Antibody substitutions against an Spx/MgsR family regulatory protein

The site on this target, an Spx/MgsR family RNA polymerase-binding regulatory protein, is largely helical and sets acidic side chains close beside basic ones. An antibody Fv must therefore cover a polar surface where a charge that suits one residue may repel its neighbour. All structures here are computed, and every effect on binding comes from calculation, not experiment.

Target sequence: MSITLYGIHNCDTCRKARRWLDEQGINHGWHDLRKDGLDDAMVNRWLDEIGSDKLINRRGPSWRKLTDKDKDRANEGDAAVFVANPTIIKRPVLNQNGTLRVGFQADDWTTLFKR

Starting Fv: VH: DVQLQESGPSLVKPSQTLSLTCSVTGDSISSDRWSWIRKFPGNRLEYMGYVLESGSAIYNPSLKSRISITRDTSKNQYYLDLNSVTTEDTATYYCANHRQTYWGQGTLVTVSA VL: DIVLTQSPATLSVTPGNSVSLSCRASQSVAFHLHWYQQKSHESPRLLIKFTSERMSGIPSRFSGSGSGTDFTLSINSVETEDFGMYFCQQRNAKPRTFGGGTKLEIK

The two are predicted to dock like this:
């Protein structure tokens, strides 16, 4: 069983997700998008599995600063825009045995991890 | 459970428009991305394009002047229109979700005078 | 477009024996290589996604490996229900492209 969380270390939702997994005794990998890297191949997987509609954090300043052209590129699934602007990615991204999800909700994860 | 089914004519004349419908049950088409894929005689598969959750579509560049993929969320259907067909467009046409985990049964469309 | 070359075009095998199917890409597709099975009069079925990730319900005798430009689908102890066409697909670059297929048939 392989479980990896992707996010940014100072993201509150990421910290809550990691704490929840630790409290459940669930081992997981942690991947910091800035420290550990982000490339087109990683983002393309997330776009394929999750889609840009769910993957984009549209409420943050990083999204608002994008040009209309770059917003269109992101909406159409151009990985380069996400790689250049990692903070437009909703966090955390969860990979559980090849199934990808975004965000953390304890009730949802209780069902997901069969607790 | 998600199910997809193609419908439309099995025979189209050259220079006409090939129009197909994919009916989806078990999920809302507005919450996902949806693809068209075709298989030519001789087992060659071609990815044609897909429609996004927004309703915008992205097409294979080889088809972009001839192809349109649209949807009607109230009918939970999405559509393929391929203009100016030739006999080389004879193929089995499949609808599928974007992750290609669910496929329709496929419909053979023959382009013949 | 990224060209995927599958070899051999046809594999004849006696049930119980093991086989390997090759897929080679014209340029790197990283790990974005997927395998499908298609039997006569059926739609394609996704077997393995992202090089090596077996889909739910796919028997453990199917496995995938490789990276970059060279990929292999292995079937240990082929069973009679495994005969049919096998296609690889890349999703690293647009448009998505498929290989030409390998036909697995009874010897």
């Amino acid at each position: 069983m392989s479980i990896t969380l992707y996010g940014i270390h100072n993201c509150d939702t990421c910290r809550k997700a990691r704490r929840w997994l630790d409290e459940q005794g669930i081992n997981h990998g942690w991947h910091d998008l800035r420290k550990d890297g982000l490339d087109d191949a990683m983002v393309n997987r997330w776009l394929d599995e999750i889609g840009s509609d769910k993957l984009i954090n549209r409420r943050g300043p990083s999204w608002r600063k994008l040009t209309d052209k770059d917003k269109d590129r992101a909406n159409e699934g151009d990985a380069a825009v996400f790689v250049a602007n990692p903070t437009i990615i909703k966090r955390p991204v969860l990979n559980q045995n090849g199934t990808l999800r975004v965000g953390f909700q304890a009730d949802d994860w209780t069902t997901l991890f069969k607790r | 459970d998600v199910q997809l089914q193609e419908s439309g004519p099995s025979l189209v004349k050259p220079s006409q428009t090939l129009s197909l419908t994919c009916s989806v049950t078990g999920d809302s088409i507005s919450s996902d991305r949806w693809s068209w894929i075709r298989k030519f005689p001789g087992n060659r598969l071609e990815y044609m394009g897909y429609v996004l959750e927004s309703g915008s579509a992205i097409y294979n560049p080889s088809l972009k002047s001839r192809i349109s993929i649209t949807r009607d969320t109230s009918k939970n259907q999405y559509y393929l229109d391929l203009n100016s067909v030739t006999t080389e467009d004879t193929a089995t046409y499949y609808c599928a979700n974007h992750r290609q985990t669910y496929w329709g049964q496929g419909t053979l469309v023959t382009v013949s005078a | 477009d990224i060209v995927l070359t599958q070899s051999p075009a046809t594999l004849s095998v006696t049930p119980g024996n093991s086989v390997s199917l090759s897929c080679r890409a014209s340029q790197s597709v990283a790990f974005h290589l997927h395998w499908y099975q298609q039997k006569s009069h059926e739609s394609p079925r996704l077997l393995i996604k992202f090089t090596s990730e077996r889909m739910s319900g796919i028997p453990s005798r199917f496995s995938g490996s490789g990276s970059g430009t060279d990929f292999t689908l292995s079937i240990n102890s082929v069973e009679t229900e495994d005969f049919g066409m096998y296609f690889c697909q890349q999703r690293n670059a647009k448009p998505r492209t498929f290989g030409g297929g390998t036909k697995l048939e009874i010897k």

Numbering runs sequentially along each chain, not by an antibody convention.

Variant 1. Bearing the light-chain H32L substitution, the Fv is predicted to bind more strongly than the starting design. In CDR-L1, histidine packs against target A41, N44 and R45 and hydrogen-bonds to the A41 backbone. Leucine gives up the bond but keeps the packing, suggesting that nonpolar cover suits this stretch of helix. Heavy-chain E53 also gains a salt bridge to target K54. H32L is carried forward.

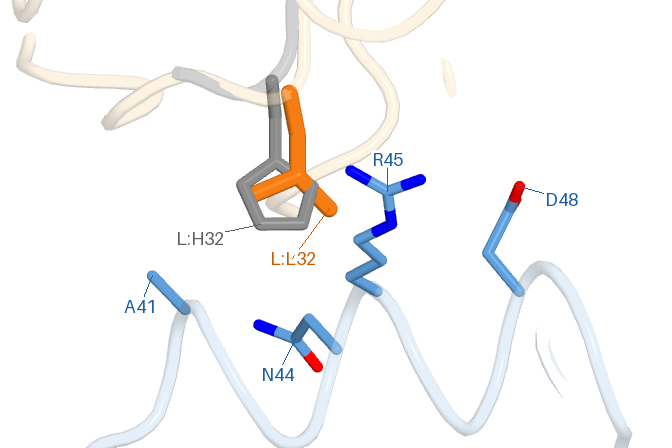
Light-chain H32L beside target A41, N44, R45 and D48, with the old side chain gray, the new one orange and target residues blue. Here and below, any dashes link polar atoms that lie close in one sampled model; the text goes by what most predictions agree on, which may be fewer bonds.

Variant 2. The model suggests that heavy-chain L52H leaves affinity about where it was. Like leucine, this CDR-H2 histidine packs on target D53, and it adds a hydrogen bond there. Heavy-chain S54 loses its own bond to that aspartate, so the changes may cancel. Leucine stays.

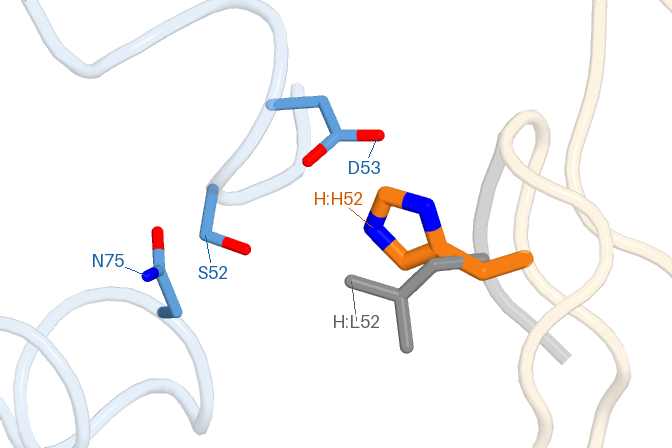
Heavy-chain L52H with target S52, D53 and N75.

Variant 3. In the presence of heavy-chain E53K+S54N+R99L and light-chain R91H, predicted binding is greatly diminished. Heavy-chain K53 faces target K54 with a like charge where glutamate formed a salt bridge, and N54 drops serine's bonds to target D53. Heavy-chain L99 cannot hydrogen-bond to the target E49 backbone, and light-chain H91 trades a salt bridge with target D48 for a hydrogen bond. Any of these could contribute, and none is kept.

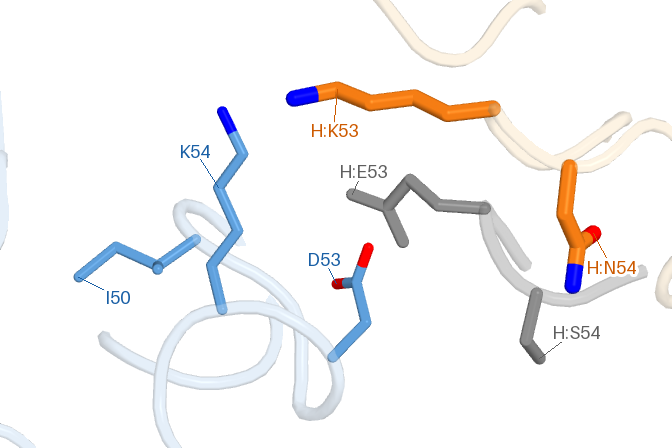
Heavy-chain E53K+S54N with target I50, D53 and K54.

Variant 4. With heavy-chain L52R, the Fv is expected to bind more strongly. Arginine retains the packing on target D53, adds a salt bridge to it and reaches target N75. Its length and full charge plausibly supply what leucine and histidine do not, despite the nearby positive charge of target R58. This becomes the best design so far.

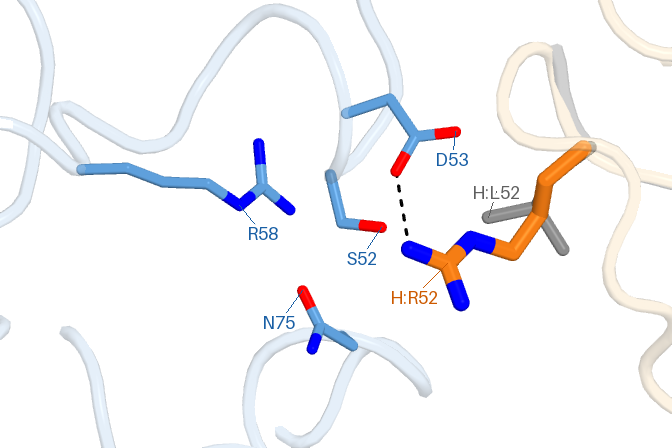
Heavy-chain L52R with target S52, D53, R58 and N75.

Variant 5. Heavy-chain I58P leaves modelled affinity essentially unchanged. Isoleucine in CDR-H2 packs on target E76, which proline only grazes, while heavy-chain R52 gains a bond to the target N75 backbone. The isoleucine contact seems dispensable, but the substitution is not adopted here.

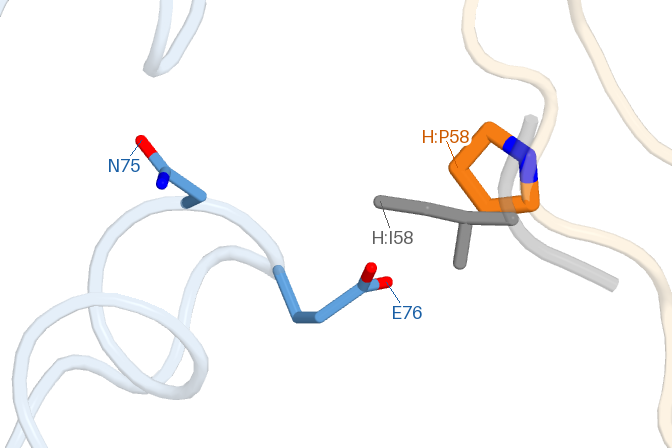
Heavy-chain I58P with target N75 and E76.

Variant 6. With light-chain F31R, computed binding appears much weaker. The CDR-L1 phenylalanine lies against target A41 and R45, whereas arginine finds no stable contact, and light-chain L32 loses its packing on A41 too. A flat nonpolar ring probably suits this patch better than a flexible cation next to a target arginine. Phenylalanine stays.

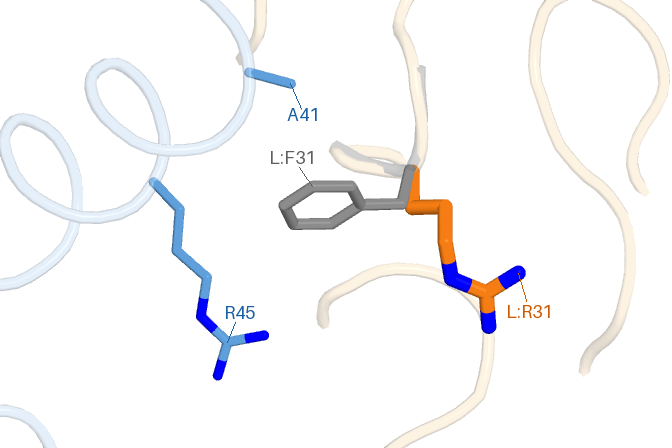
Light-chain F31R with target A41 and R45.

Variant 7. Bearing heavy-chain R33S+R99K and light-chain F50W+K94P, the Fv is predicted to bind less strongly. Heavy-chain R33 in CDR-H1 hydrogen-bonds to the backbone of target L47, D48 and E49, and serine loses that hold. Heavy-chain K99 scarcely reaches target E49. Light-chain W50 keeps the packing on target R45 but not on D48 or E49, and P94 loses contact with target G77. These losses cannot be weighed separately, and the set is dropped.

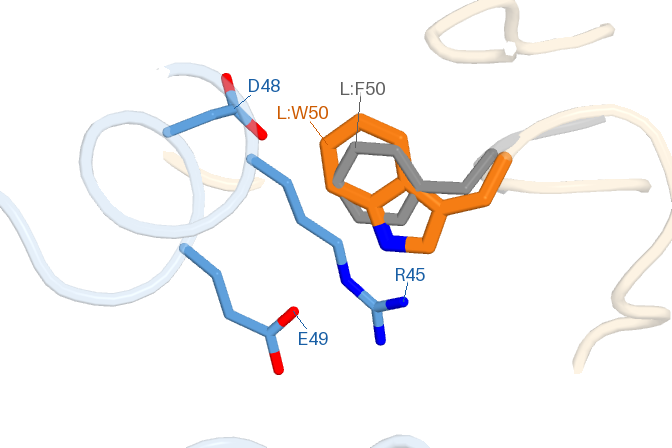
Light-chain F50W with target R45, D48 and E49.

Variant 8. The model suggests that heavy-chain R33L with light-chain L32D+F50K+E53D leaves affinity far lower. No reliable placement of the Fv emerges, so new contacts cannot be read. The set removes the backbone bonds of heavy-chain R33, puts charges at two packing positions beside target R45, and shortens the light-chain glutamate that pairs with that arginine. Variant 4 remains the best design so far.

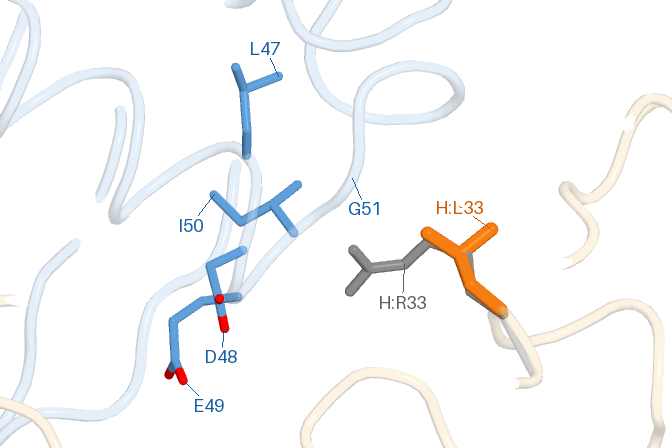
Heavy-chain R33L, laid onto the earlier design's pose, with target L47, D48, E49, I50 and G51.

Variant 9. In the presence of heavy-chain E53Y+S56K+I58P and light-chain F50Y, predicted binding is enhanced. Heavy-chain Y53 keeps the packing on target D53 and K54, giving up the salt bridge to K54 but also shedding the like charge beside D53. Heavy-chain K56 and P58 make no lasting contact, while R52 gains bonds to target S52 and the N75 backbone. Light-chain Y50 in CDR-L2 packs on target R45 and hydrogen-bonds to D48. Relief of repulsion is a plausible cause, though not an isolated one. All four substitutions are carried forward.

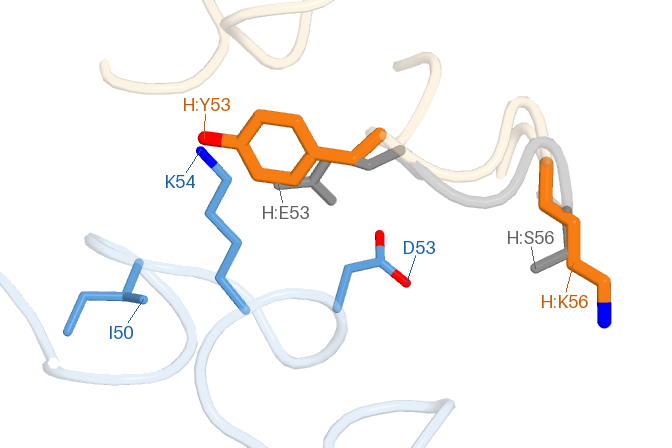
Heavy-chain E53Y+S56K with target I50, D53 and K54.

Variant 10. Carrying heavy-chain Y53E+R99K+T101N and light-chain Y50F, the Fv is expected to bind less strongly. The restored heavy-chain glutamate only brushes target D53, and K99 packs on target E49 without arginine's backbone bond. Heavy-chain position 101 makes no steady contact either way. Light-chain F50 exchanges the bond to target D48 for packing on D48 and E49. The cost cannot be assigned to one substitution, and none is retained.

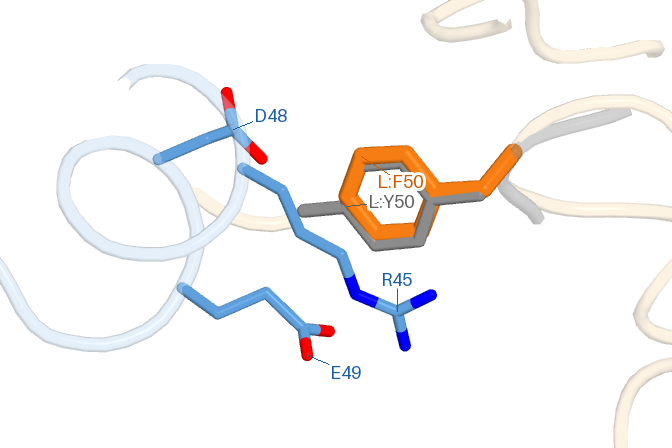
Light-chain Y50F with target R45, D48 and E49.

Variant 11. The model suggests that light-chain R91N lowers affinity. Asparagine in CDR-L3 still packs on target D48, but offers a neutral hydrogen bond in place of a salt bridge. Heavy-chain R99 also loses its bond to the target E49 backbone. Charge pairing appears to matter here, consistent with R91H in variant 3. Arginine stays.

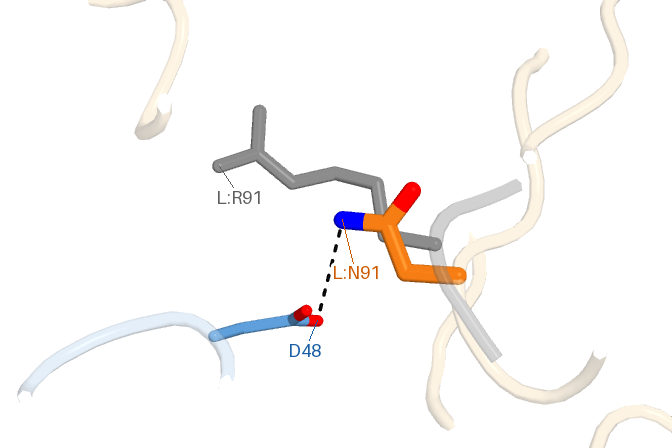
Light-chain R91N with target D48.

Variant 12. With light-chain Y50F alone, computed binding appears unaffected. Phenylalanine loses the hydrogen bond to target D48 but packs on R45 and E49. The hydroxyl thus seems optional, which points to the heavy-chain substitutions as the likelier source of the changes in variants 9 and 10. Tyrosine is retained.

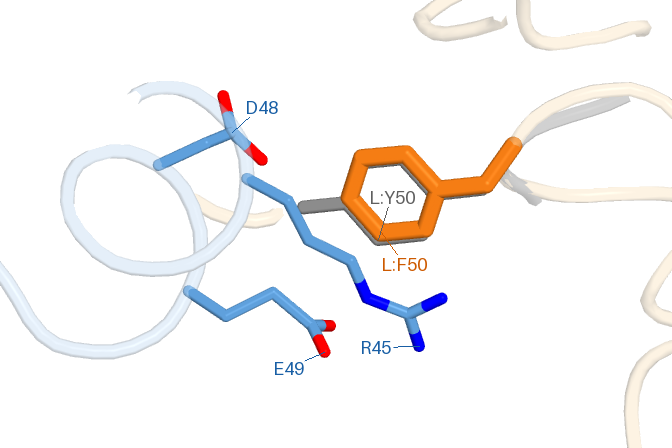
Light-chain Y50F with target R45, D48 and E49.

Variant 13. Bearing heavy-chain Y53E+T101D and light-chain L32N+Y50F, the Fv is predicted to bind far less strongly. Heavy-chain E53 brings a like charge to target D53 without tyrosine's packing, and D101 has no stable partner. Light-chain N32 loses target A41 and hardly meets N44 or R45, while F50 packs as in variant 12. Repulsion and lost packing are likely contributors, though neither is tested alone. The set is dropped.

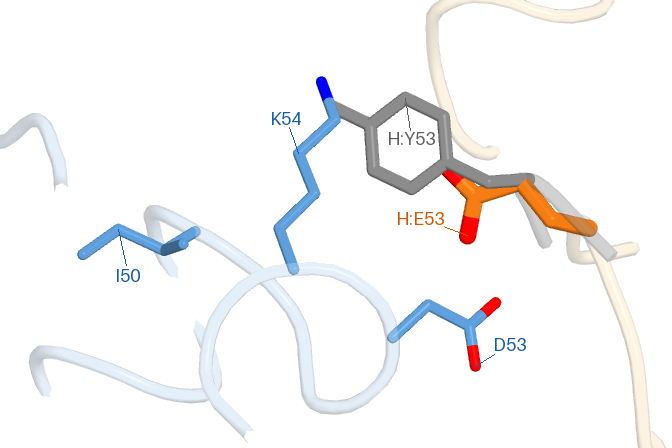
Heavy-chain Y53E with target I50, D53 and K54.

Variant 14. Light-chain R96N leaves modelled affinity about the same. The CDR-L3 arginine forms a salt bridge with target D48, whereas asparagine makes only glancing contact. The contacts do not clearly explain why this bridge is expendable when that of light-chain R91 seems not to be, although small gains at target D53 may compensate. Arginine is kept.

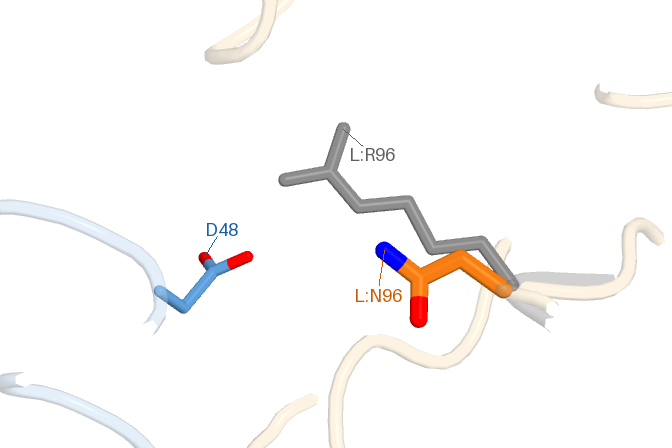
Light-chain R96N with target D48.

Variant 15. In the presence of light-chain Y50S, predicted binding is sharply diminished. The contacts with target R45 and D48 vanish, and the Fv adopts a different pose in which serine lightly touches target K69 and R73. Since phenylalanine is tolerated, the aromatic ring is probably what helps seat the Fv. The substitution is not kept.

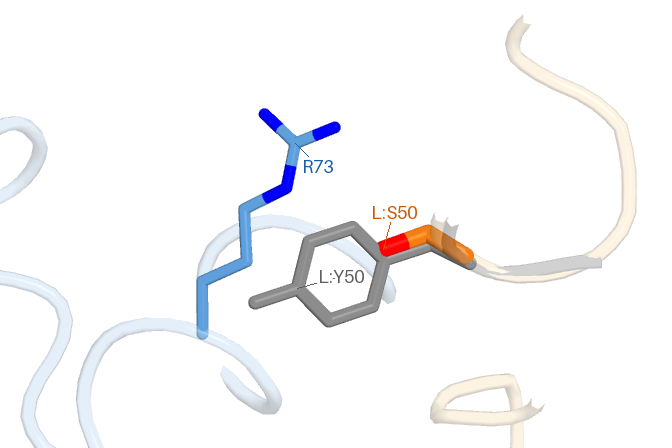
Light-chain Y50S with target R73, the old binder laid onto the new pose.

Variant 9 is the best design overall, combining heavy-chain L52R+E53Y+S56K+I58P with light-chain H32L+F50Y. Its interface is modelled with confidence, and its predicted binding is far stronger than that of the starting design.

Final Fv: VH: DVQLQESGPSLVKPSQTLSLTCSVTGDSISSDRWSWIRKFPGNRLEYMGYVRYSGKAPYNPSLKSRISITRDTSKNQYYLDLNSVTTEDTATYYCANHRQTYWGQGTLVTVSA VL: DIVLTQSPATLSVTPGNSVSLSCRASQSVAFLLHWYQQKSHESPRLLIKYTSERMSGIPSRFSGSGSGTDFTLSINSVETEDFGMYFCQQRNAKPRTFGGGTKLEIK

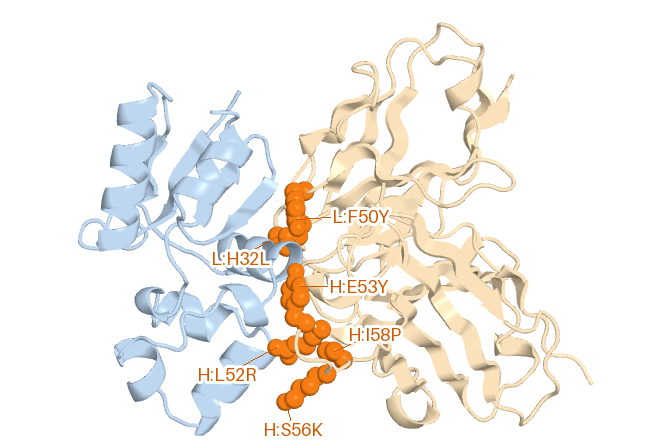
The final complex, with the target pale blue, the binder pale orange and side chains that differ from the start as orange spheres.

The predictions favor nonpolar cover around target A41, N44 and R45: phenylalanine at light-chain 31, leucine at 32, and tyrosine or phenylalanine at 50. They favor arginine at light-chain 91 for target D48 and at heavy-chain 52 for target D53. Tyrosine at heavy-chain 53 and the backbone-binding heavy-chain R33 and R99 also look worth keeping, although that evidence comes only from combined substitutions. Heavy-chain 58 and light-chain 96 appear more permissive.

The predictions argue against a cation at light-chain 31, a small side chain at light-chain 50 and a neutral replacement at light-chain 91. Less certainly, they disfavor aspartate or asparagine at light-chain 32 and either charge at heavy-chain 53, which sits beside both target D53 and K54.